Researcher: The binder covers a surface made mostly of loops on a bacterial DUF4280 domain-containing protein, where aromatic and aliphatic side chains lie among charged and polar ones. It is a helical minibinder of 91 residues.

The target sequence is: MPQKITEKAVLQCDKGTIETQLTVTSQNFFYIENKAIATERDKEPNINIQPLGLCKLKPFSGGYRPCMPAPLLWKQTAEKDELNGHKILLDTSFCPCATGGTIKVVDKGHKESHELE

The starting binder is: DPKKKERLKMLKQLLKELKQFKKEAEGFDPKIAKMAEDIIKIVKKIIKLAKKGKKTTKAIKKFKRKMKKLNKALKKRGMHMKDFNFANYIW

The two are predicted to dock like this:
Amino acid sequence: MPQKITEKAVLQCDKGTIETQLTVTSQNFFYIENKAIATERDKEPNINIQPLGLCKLKPFSGGYRPCMPAPLLWKQTAEKDELNGHKILLDTSFCPCATGGTIKVVDKGHKESHELE
Amino acid sequence: DPKKKERLKMLKQLLKELKQFKKEAEGFDPKIAKMAEDIIKIVKKIIKLAKKGKKTTKAIKKFKRKMKKLNKALKKRGMHMKDFNFANYIW
Repeated sequence: MPQKITEKAVLQCDKGTIETQLTVTSQNFFYIENKAIATERDKEPNINIQPLGLCKLKPFSGGYRPCMPAPLLWKQTAEKDELNGHKILLDTSFCPCATGGTIKVVDKGHKESHELE
Repeated sequence: DPKKKERLKMLKQLLKELKQFKKEAEGFDPKIAKMAEDIIKIVKKIIKLAKKGKKTTKAIKKFKRKMKKLNKALKKRGMHMKDFNFANYIW
């Protein structure tokens, strides 16, 4: 069963080289384990989504160029539940990057479990 | 009276934050938003009484009971609300 994600949720890009943690700025009133619940608005590069190391789609001189996150839209969000007018993110949510990779959630950031709507 | 003025400032700030909380809760759970509206009404009454120099003790007790119910409802949804620090320390 999909679960809500929070601040410090761990993100991974299938074309990236490291994981990073999600930062939540889209709302400031609803929390799980003292960490703000993430919404679909939490997609701003270098604010909500930090670089995921190097990008395997940008090769150069025996390596890869740095990740420059270009998140498009979060997909597979909550169907109905919104905070501050934006759909809640789930551990099944993913965000395509304009460079060509896909950013997914590999840890929800908390240990709580609850039913979704 | 600087203490009265500071108390009213904090109550008005609490009211502003509760109104925003209610607005954000409407897309999540209308029952939680309704609970927030009831609390907003109580805070408005506390502000009115405090401005007139009247006793607020009864209204503050009702506020605390309604906040406890709201926190319990959020806990059933596996979450909790932002800590409204000044509401806990200035009453």

Modeller: Every structure and outcome here is computed rather than measured, so effects on binding are plausible estimates at best.

Researcher: The first variant is G27M+K76L. Gly27, in helix 1, makes a backbone hydrogen bond with target Glu82, and the backbone of Lys76, in helix 3, bonds to target His114. What does the pair do to the predicted strength of the complex?

Modeller: It weakens it greatly, so the starting design remains the current lead. Met27 rests against target Gly85, Leu76 has no lasting contact, and both hydrogen bonds disappear. Either loss could matter.

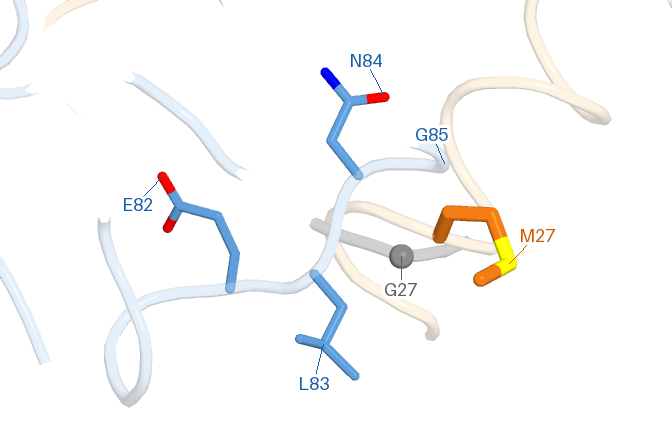
G27M beside target Glu82, Leu83, Asn84 and Gly85, with the old side chain gray, the new one orange and target residues blue. Here and below, any dashes link polar atoms that lie close in one sampled model; only those that persist from model to model count as bonds in the text.

Researcher: D1S+F84L changes two loop residues. Asp1 has no stable target contact, and Phe84 lies against target Phe29. Does this improve predicted binding?

Modeller: Yes, and it becomes the current lead. Neither new residue keeps a steady hold on the target, but binder Glu24 gains a backbone hydrogen bond with target Asn84. Helix 1 may settle better, though neither substitution can be credited alone.

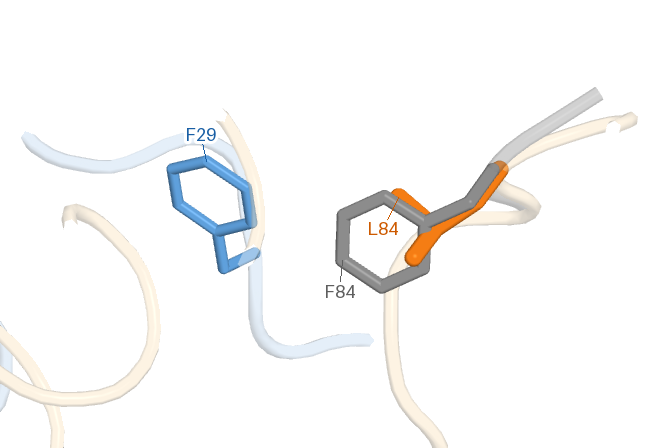
F84L with target Phe29.

Researcher: That Glu24, in helix 1, also leans on target Phe29 and Asn84. With E24T, would the binder be expected to hold on more firmly?

Modeller: Yes, more firmly, and E24T joins the current lead. Thr24 keeps those contacts and adds target Phe30 and Leu83. Binder Phe28 now reaches target Lys4 and Phe30, while binder Arg77 loses its salt bridge with target Asp81. A short, uncharged side chain with a methyl group probably suits these greasy neighbours better than a carboxylate.

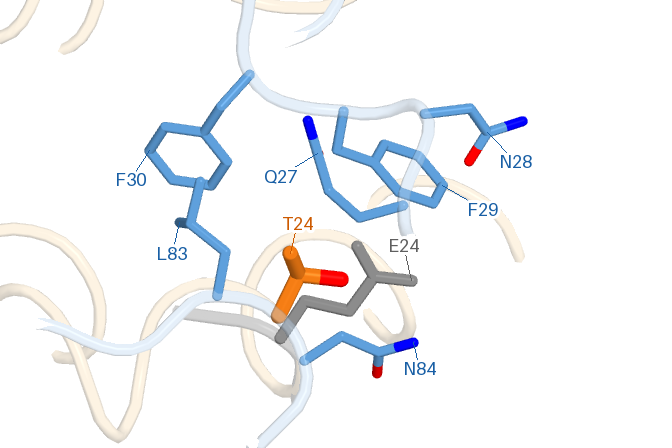
E24T among target Phe29, Phe30, Leu83 and Asn84.

Researcher: Loop residue His80 sits against target Tyr31 and Asn34, hydrogen bonding to both backbones and to the Asn34 side chain. What does H80E do to the modelled complex?

Modeller: It weakens it. Glu80 keeps the bonds to the target backbone but loses the packing and the side-chain bond, and binder Phe28 and Met79 leave target Lys4. The histidine ring seems to offer a fit that glutamate cannot.

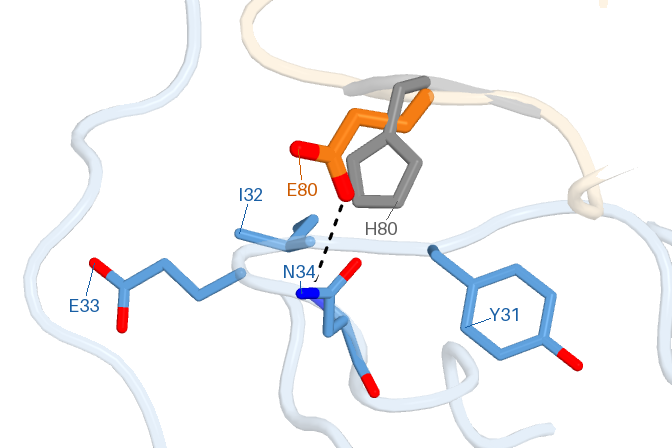
H80E alongside target Tyr31, Ile32, Glu33 and Asn34.

Researcher: Glu17, in helix 1, contacts target Phe29 in the current lead. Does E17M improve computed binding?

Modeller: No, it makes it worse. Met17 still meets Phe29, and binder Lys82 gains contact with target Tyr31, so the contacts don't explain the decline.

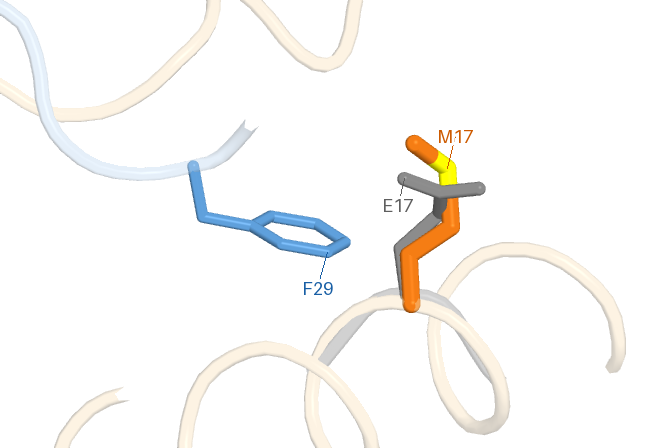
E17M next to target Phe29.

Researcher: G27Y changes only the helix 1 glycine whose backbone bonds to target Glu82. Would the predicted grip be firmer?

Modeller: No, far less firm. Tyr27 lies against Glu82, but the hydrogen bond is gone, as it is with methionine. Glycine may permit a backbone shape or close approach that larger residues prevent.

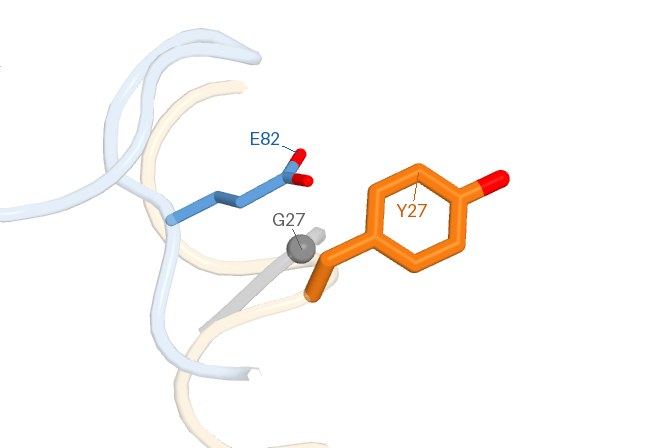
G27Y with target Glu82.

Researcher: Arg77, in helix 3, now only grazes target Asp81, His114 and Glu117. How does R77I affect the predicted strength of the complex?

Modeller: It does nothing notable, and the current lead keeps arginine. Ile77 just brushes His114, and binder Met79 loses contact with target Phe30. The arginine apparently contributes little at this stage.

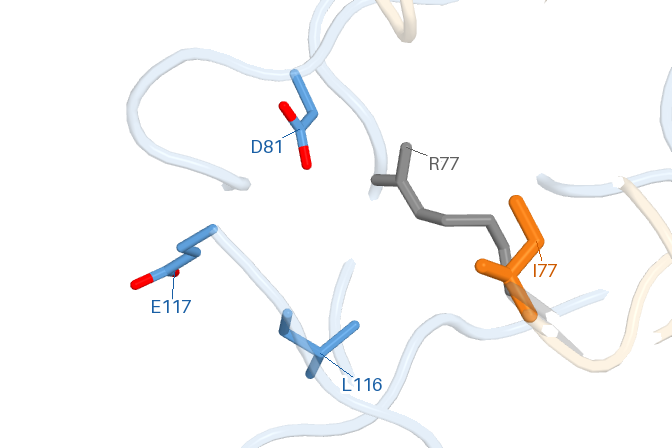
R77I near target Asp81, Leu116 and Glu117.

Researcher: A25V+R77V changes that same peripheral arginine along with Ala25, which sits in helix 1 against target Phe30. Is binding predicted to improve?

Modeller: No, it gets much worse. The binder has no reliable placement, so there are no new contacts to interpret. Since isoleucine is tolerated at 77, I suspect Val25 crowds Phe30, but this variant doesn't isolate it.

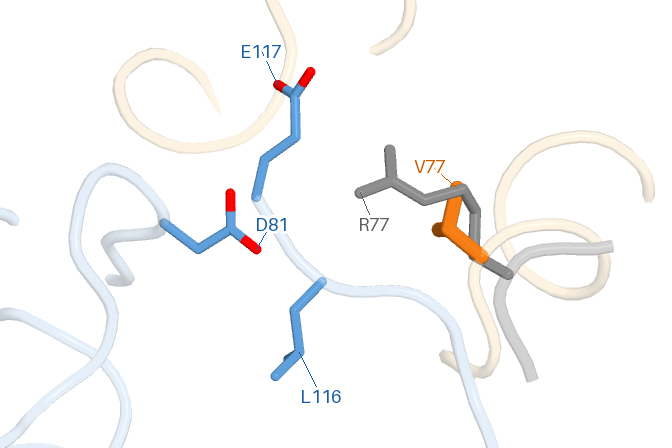
R77V with target Asp81, Leu116 and Glu117.

Researcher: R77F+G78I replaces Arg77 and the adjoining loop glycine, which lightly touches target Ile32, Glu112 and His114. Would the modelled binder hold more tightly?

Modeller: No, much less tightly. Phe77 skims His114, while Ile78 presses against target Glu112, Ser113 and His114. Binder Lys82 gains target Tyr31, and binder Phe28 loses target Lys4. Added bulk or the loss of a flexible glycine may strain the turn out of helix 3.

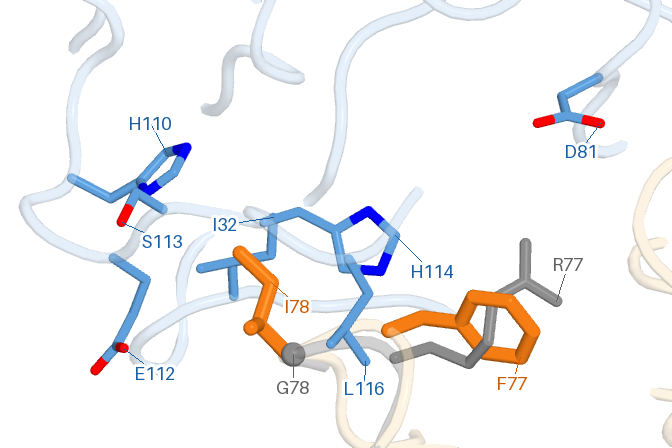
R77F+G78I near target Ile32, Asp81, Glu112, Ser113 and His114.

Researcher: Phe21, in helix 1, nestles against target Phe29 and Phe30. What does F21M do to predicted affinity?

Modeller: It lowers it. Met21 touches both rings, but binder Phe28 loses target Phe30 and binder Met79 loses target Lys4. A flexible chain may support the surrounding cluster less well than a rigid ring.

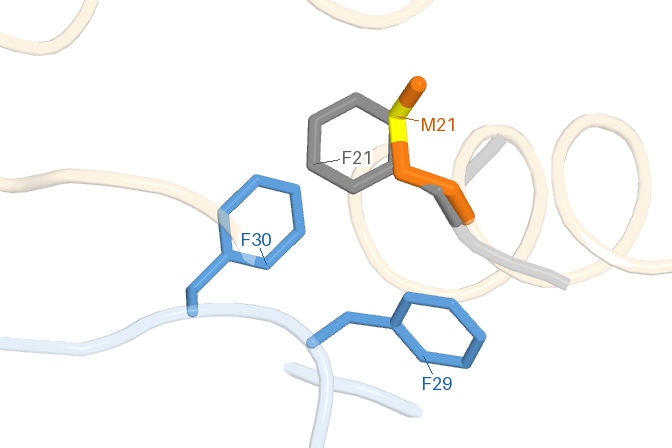
F21M beside target Phe29 and Phe30.

Researcher: Phe28, also in helix 1, contacts target Lys4, Phe30, Asp81, Leu83 and Ile88, with a backbone bond to Glu82. Does F28A help predicted binding?

Modeller: No, it hurts badly. Ala28 retains only the backbone bond, and binder Met79 parts from target Lys4. A methyl group presumably leaves empty most of the space the ring fills.

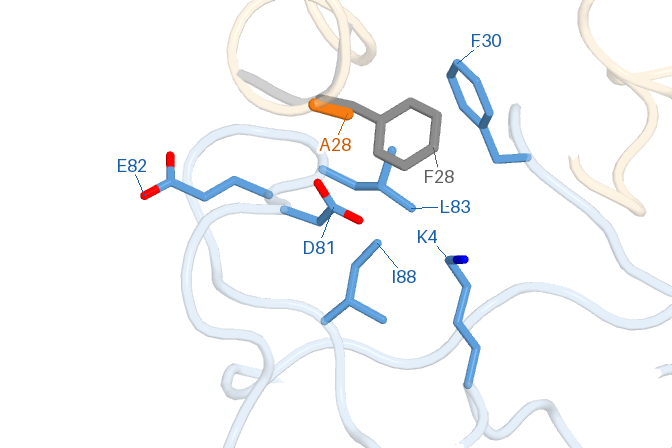
F28A among target Lys4, Phe30, Asp81, Glu82, Leu83 and Ile88.

Researcher: Loop residue Met79 lies against target Lys4, Phe30 and Ile37. With M79E, should we expect a firmer hold?

Modeller: No, a far weaker one is predicted. Glu79 forms a salt bridge with Lys4 and keeps Ile37 but loses Phe30, which binder Ile32 now contacts. Binder Arg77 also comes near the similarly charged Lys4. The salt bridge probably cannot repay the cost of putting a charge in a greasy site.

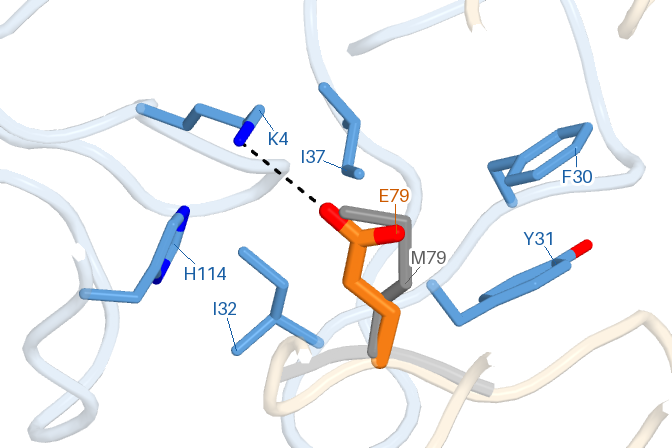
M79E with target Lys4, Phe30 and Ile37.

Researcher: F21K replaces the binder ring that meets target Phe29 and Phe30. What happens to the computed strength of the complex?

Modeller: It falls sharply. Lys21 keeps only Phe29. Binder Met81 picks up Phe30, but binder Glu17, Phe28 and Met79 lose target Phe29, Phe30 and Lys4, respectively. A charged, flexible chain likely unsettles the aromatic cluster.

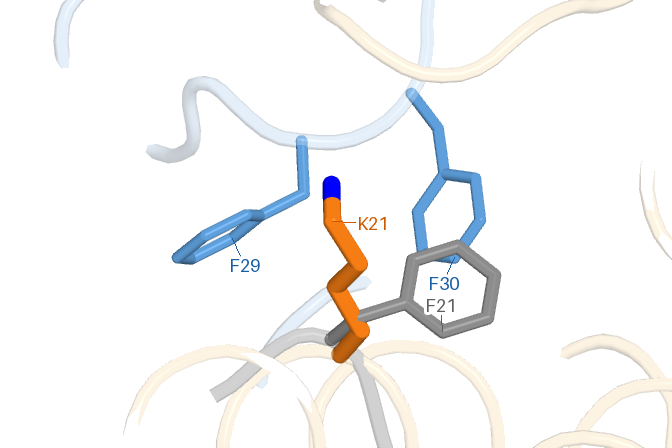
F21K beside target Phe29 and Phe30.

Researcher: F21Y+A25G alters two helix 1 residues that touch target Phe30, with Phe21 also touching target Phe29. Does predicted binding improve?

Modeller: No, it worsens. Tyr21 keeps both rings, but Gly25 scarcely reaches target Phe30 and Leu83. Binder Phe28 loses Phe30, and target Lys4 loses binder Met79 while binder Arg77 draws near it. The added hydroxyl, the missing methyl or a less stable helix could each be responsible.

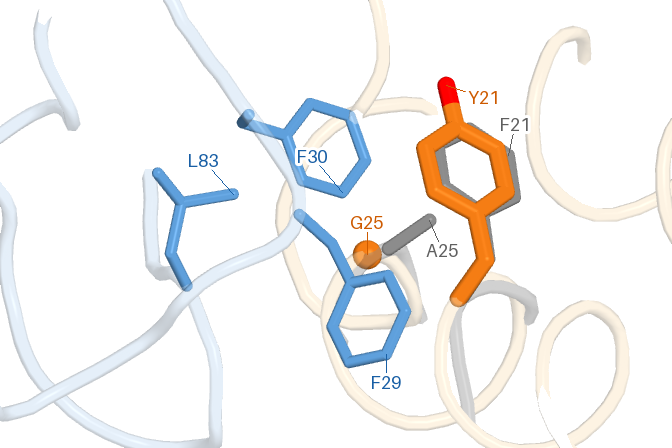
F21Y+A25G with target Phe29, Phe30 and Leu83.

Researcher: F28L+M79Q changes the two binder residues that share target Lys4 and Phe30. Would this variant be expected to cling more firmly?

Modeller: No, far less firmly. Leu28 keeps target Phe30, Asp81, Leu83 and the Glu82 bond but misses Lys4 and Ile88. Gln79 retains only target Ile37. Shorter reach at one position and greater polarity at the other may both contribute.

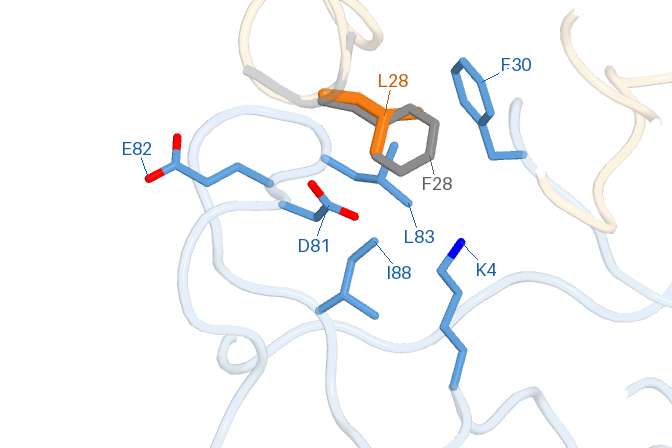
F28L among target Lys4, Phe30, Asp81, Leu83 and Ile88.

Researcher: F28L+K82G pairs that same Phe28 substitution with one at loop residue Lys82, which lies along target Phe29 and shares a backbone hydrogen bond with it. What does that do to the modelled complex?

Modeller: It weakens it severely. Leu28 again misses target Lys4 and Ile88, and Gly82 keeps just the backbone bond. Binder Glu17 loses Phe29, binder Ile32 gains target Phe30 as binder Met79 loses it, and binder Arg77 approaches Lys4. Thinner packing at both sites is a plausible cause.

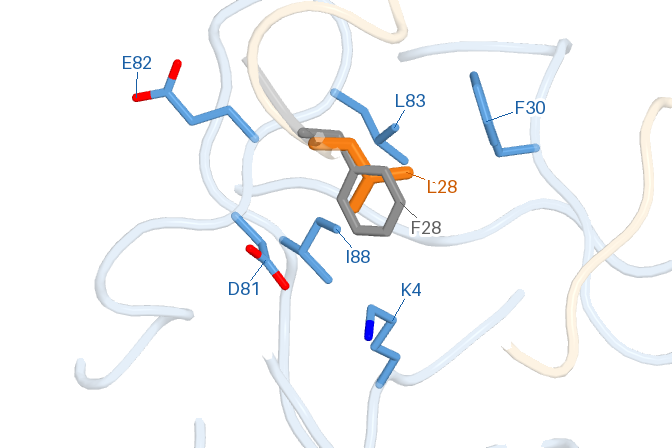
F28L with target Lys4, Phe30, Glu82, Leu83 and Ile88.

Researcher: E17V+R77A shortens Glu17, which rests on target Phe29, and Arg77, with its faint contacts to target Asp81, His114 and Glu117. Is computed binding any better?

Modeller: No, it is much worse. Val17 hardly reaches Phe29, the Ala77 backbone bonds to His114, and binder Met79 loses target Lys4. Valine is short and a poor helix former, which may matter, but the two effects aren't separated.

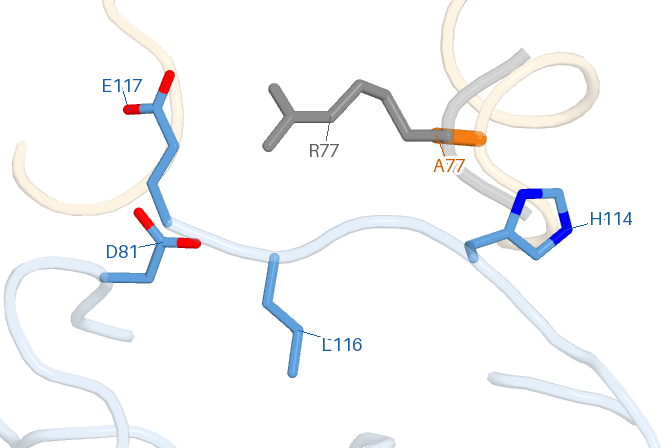
R77A near target Asp81, His114, Leu116 and Glu117.

Researcher: F21A+I32T changes Phe21, against target Phe29 and Phe30, and the binder's own Ile32, in helix 2, which just brushes Phe30. Would the predicted hold be tighter?

Modeller: No, much looser. Ala21 keeps only Phe29. Binder Thr32 and Met81 now meet Phe30, but binder Phe28 loses it, and binder Met79 loses target Lys4. Those two losses accompany every replacement of Phe21, suggesting that it helps position its neighbours.

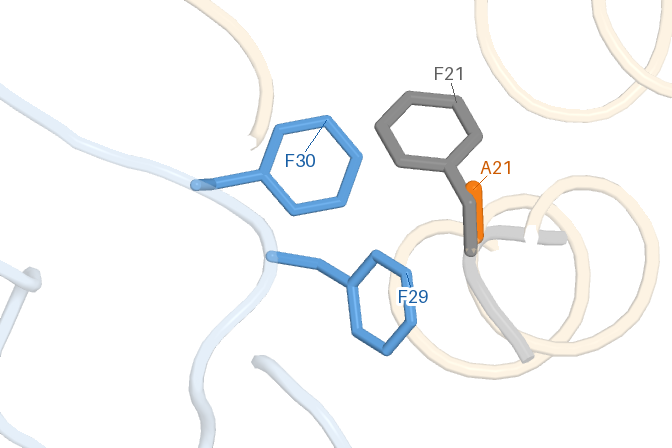
F21A beside target Phe29 and Phe30.

Researcher: K82G alone removes the lysine side chain lying along target Phe29, beside their backbone bond. What does it do to predicted binding strength?

Modeller: It reduces it greatly, even with binder Phe28 intact. Gly82 only skims target Phe29 and Tyr31, and binder Glu17 and Met79 lose target Phe29 and Phe30, respectively. The backbone bond goes too, but it survives in F28L+K82G, so lost packing or a floppier loop better fits both variants.

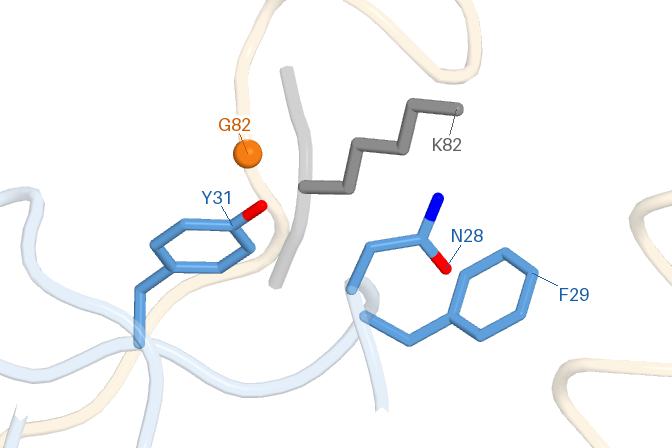
K82G near target Asn28, Phe29 and Tyr31.

Researcher: Which design comes out best overall?

Modeller: D1S+E24T+F84L, which is predicted to bind far better than the start and has a confidently modelled interface.

Its sequence is: SPKKKERLKMLKQLLKELKQFKKTAEGFDPKIAKMAEDIIKIVKKIIKLAKKGKKTTKAIKKFKRKMKKLNKALKKRGMHMKDLNFANYIW

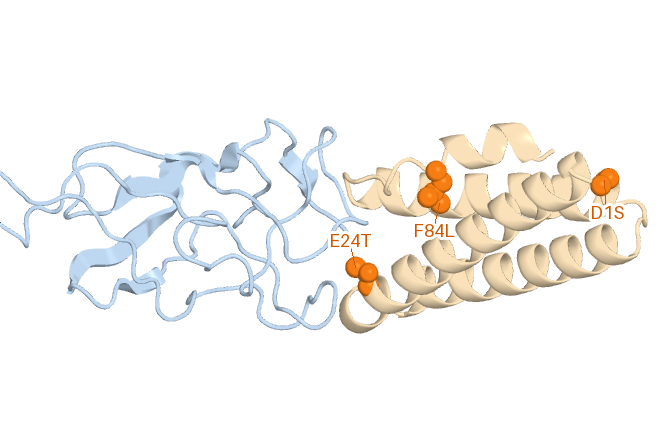
The whole final complex, with the target pale blue, the binder pale orange and side chains that differ from the start as orange spheres.

Researcher: What does this target want from a binder?

Modeller: The predictions favor close, largely nonpolar packing around target Phe29 and Phe30. On binder helix 1, that means phenylalanine at 21 and 28, threonine over glutamate at 24, and probably a small alanine at 25. Glu17 does better than methionine, while Gln20 and helix 3's Leu74 add contacts whose importance is untested. In the binder loop, the predictions favor hydrophobic Met79, the ring and hydrogen bonds of His80, and the long side chain of Lys82.

Backbone hydrogen bonds frame that patch, joining binder positions 24, 27, 80 and 82 to target Asn84, Glu82, Tyr31 and Phe29, respectively, with glycine preferred at 27. Binder position 77 tolerates isoleucine, and 84 need not be aromatic. The predictions argue against bulk at 27, charge at 21 or 79, a smaller side chain at 21 or 28, and glycine at 82. A new salt bridge or an extra contact at the rim is not expected to make up for disturbing the central packing.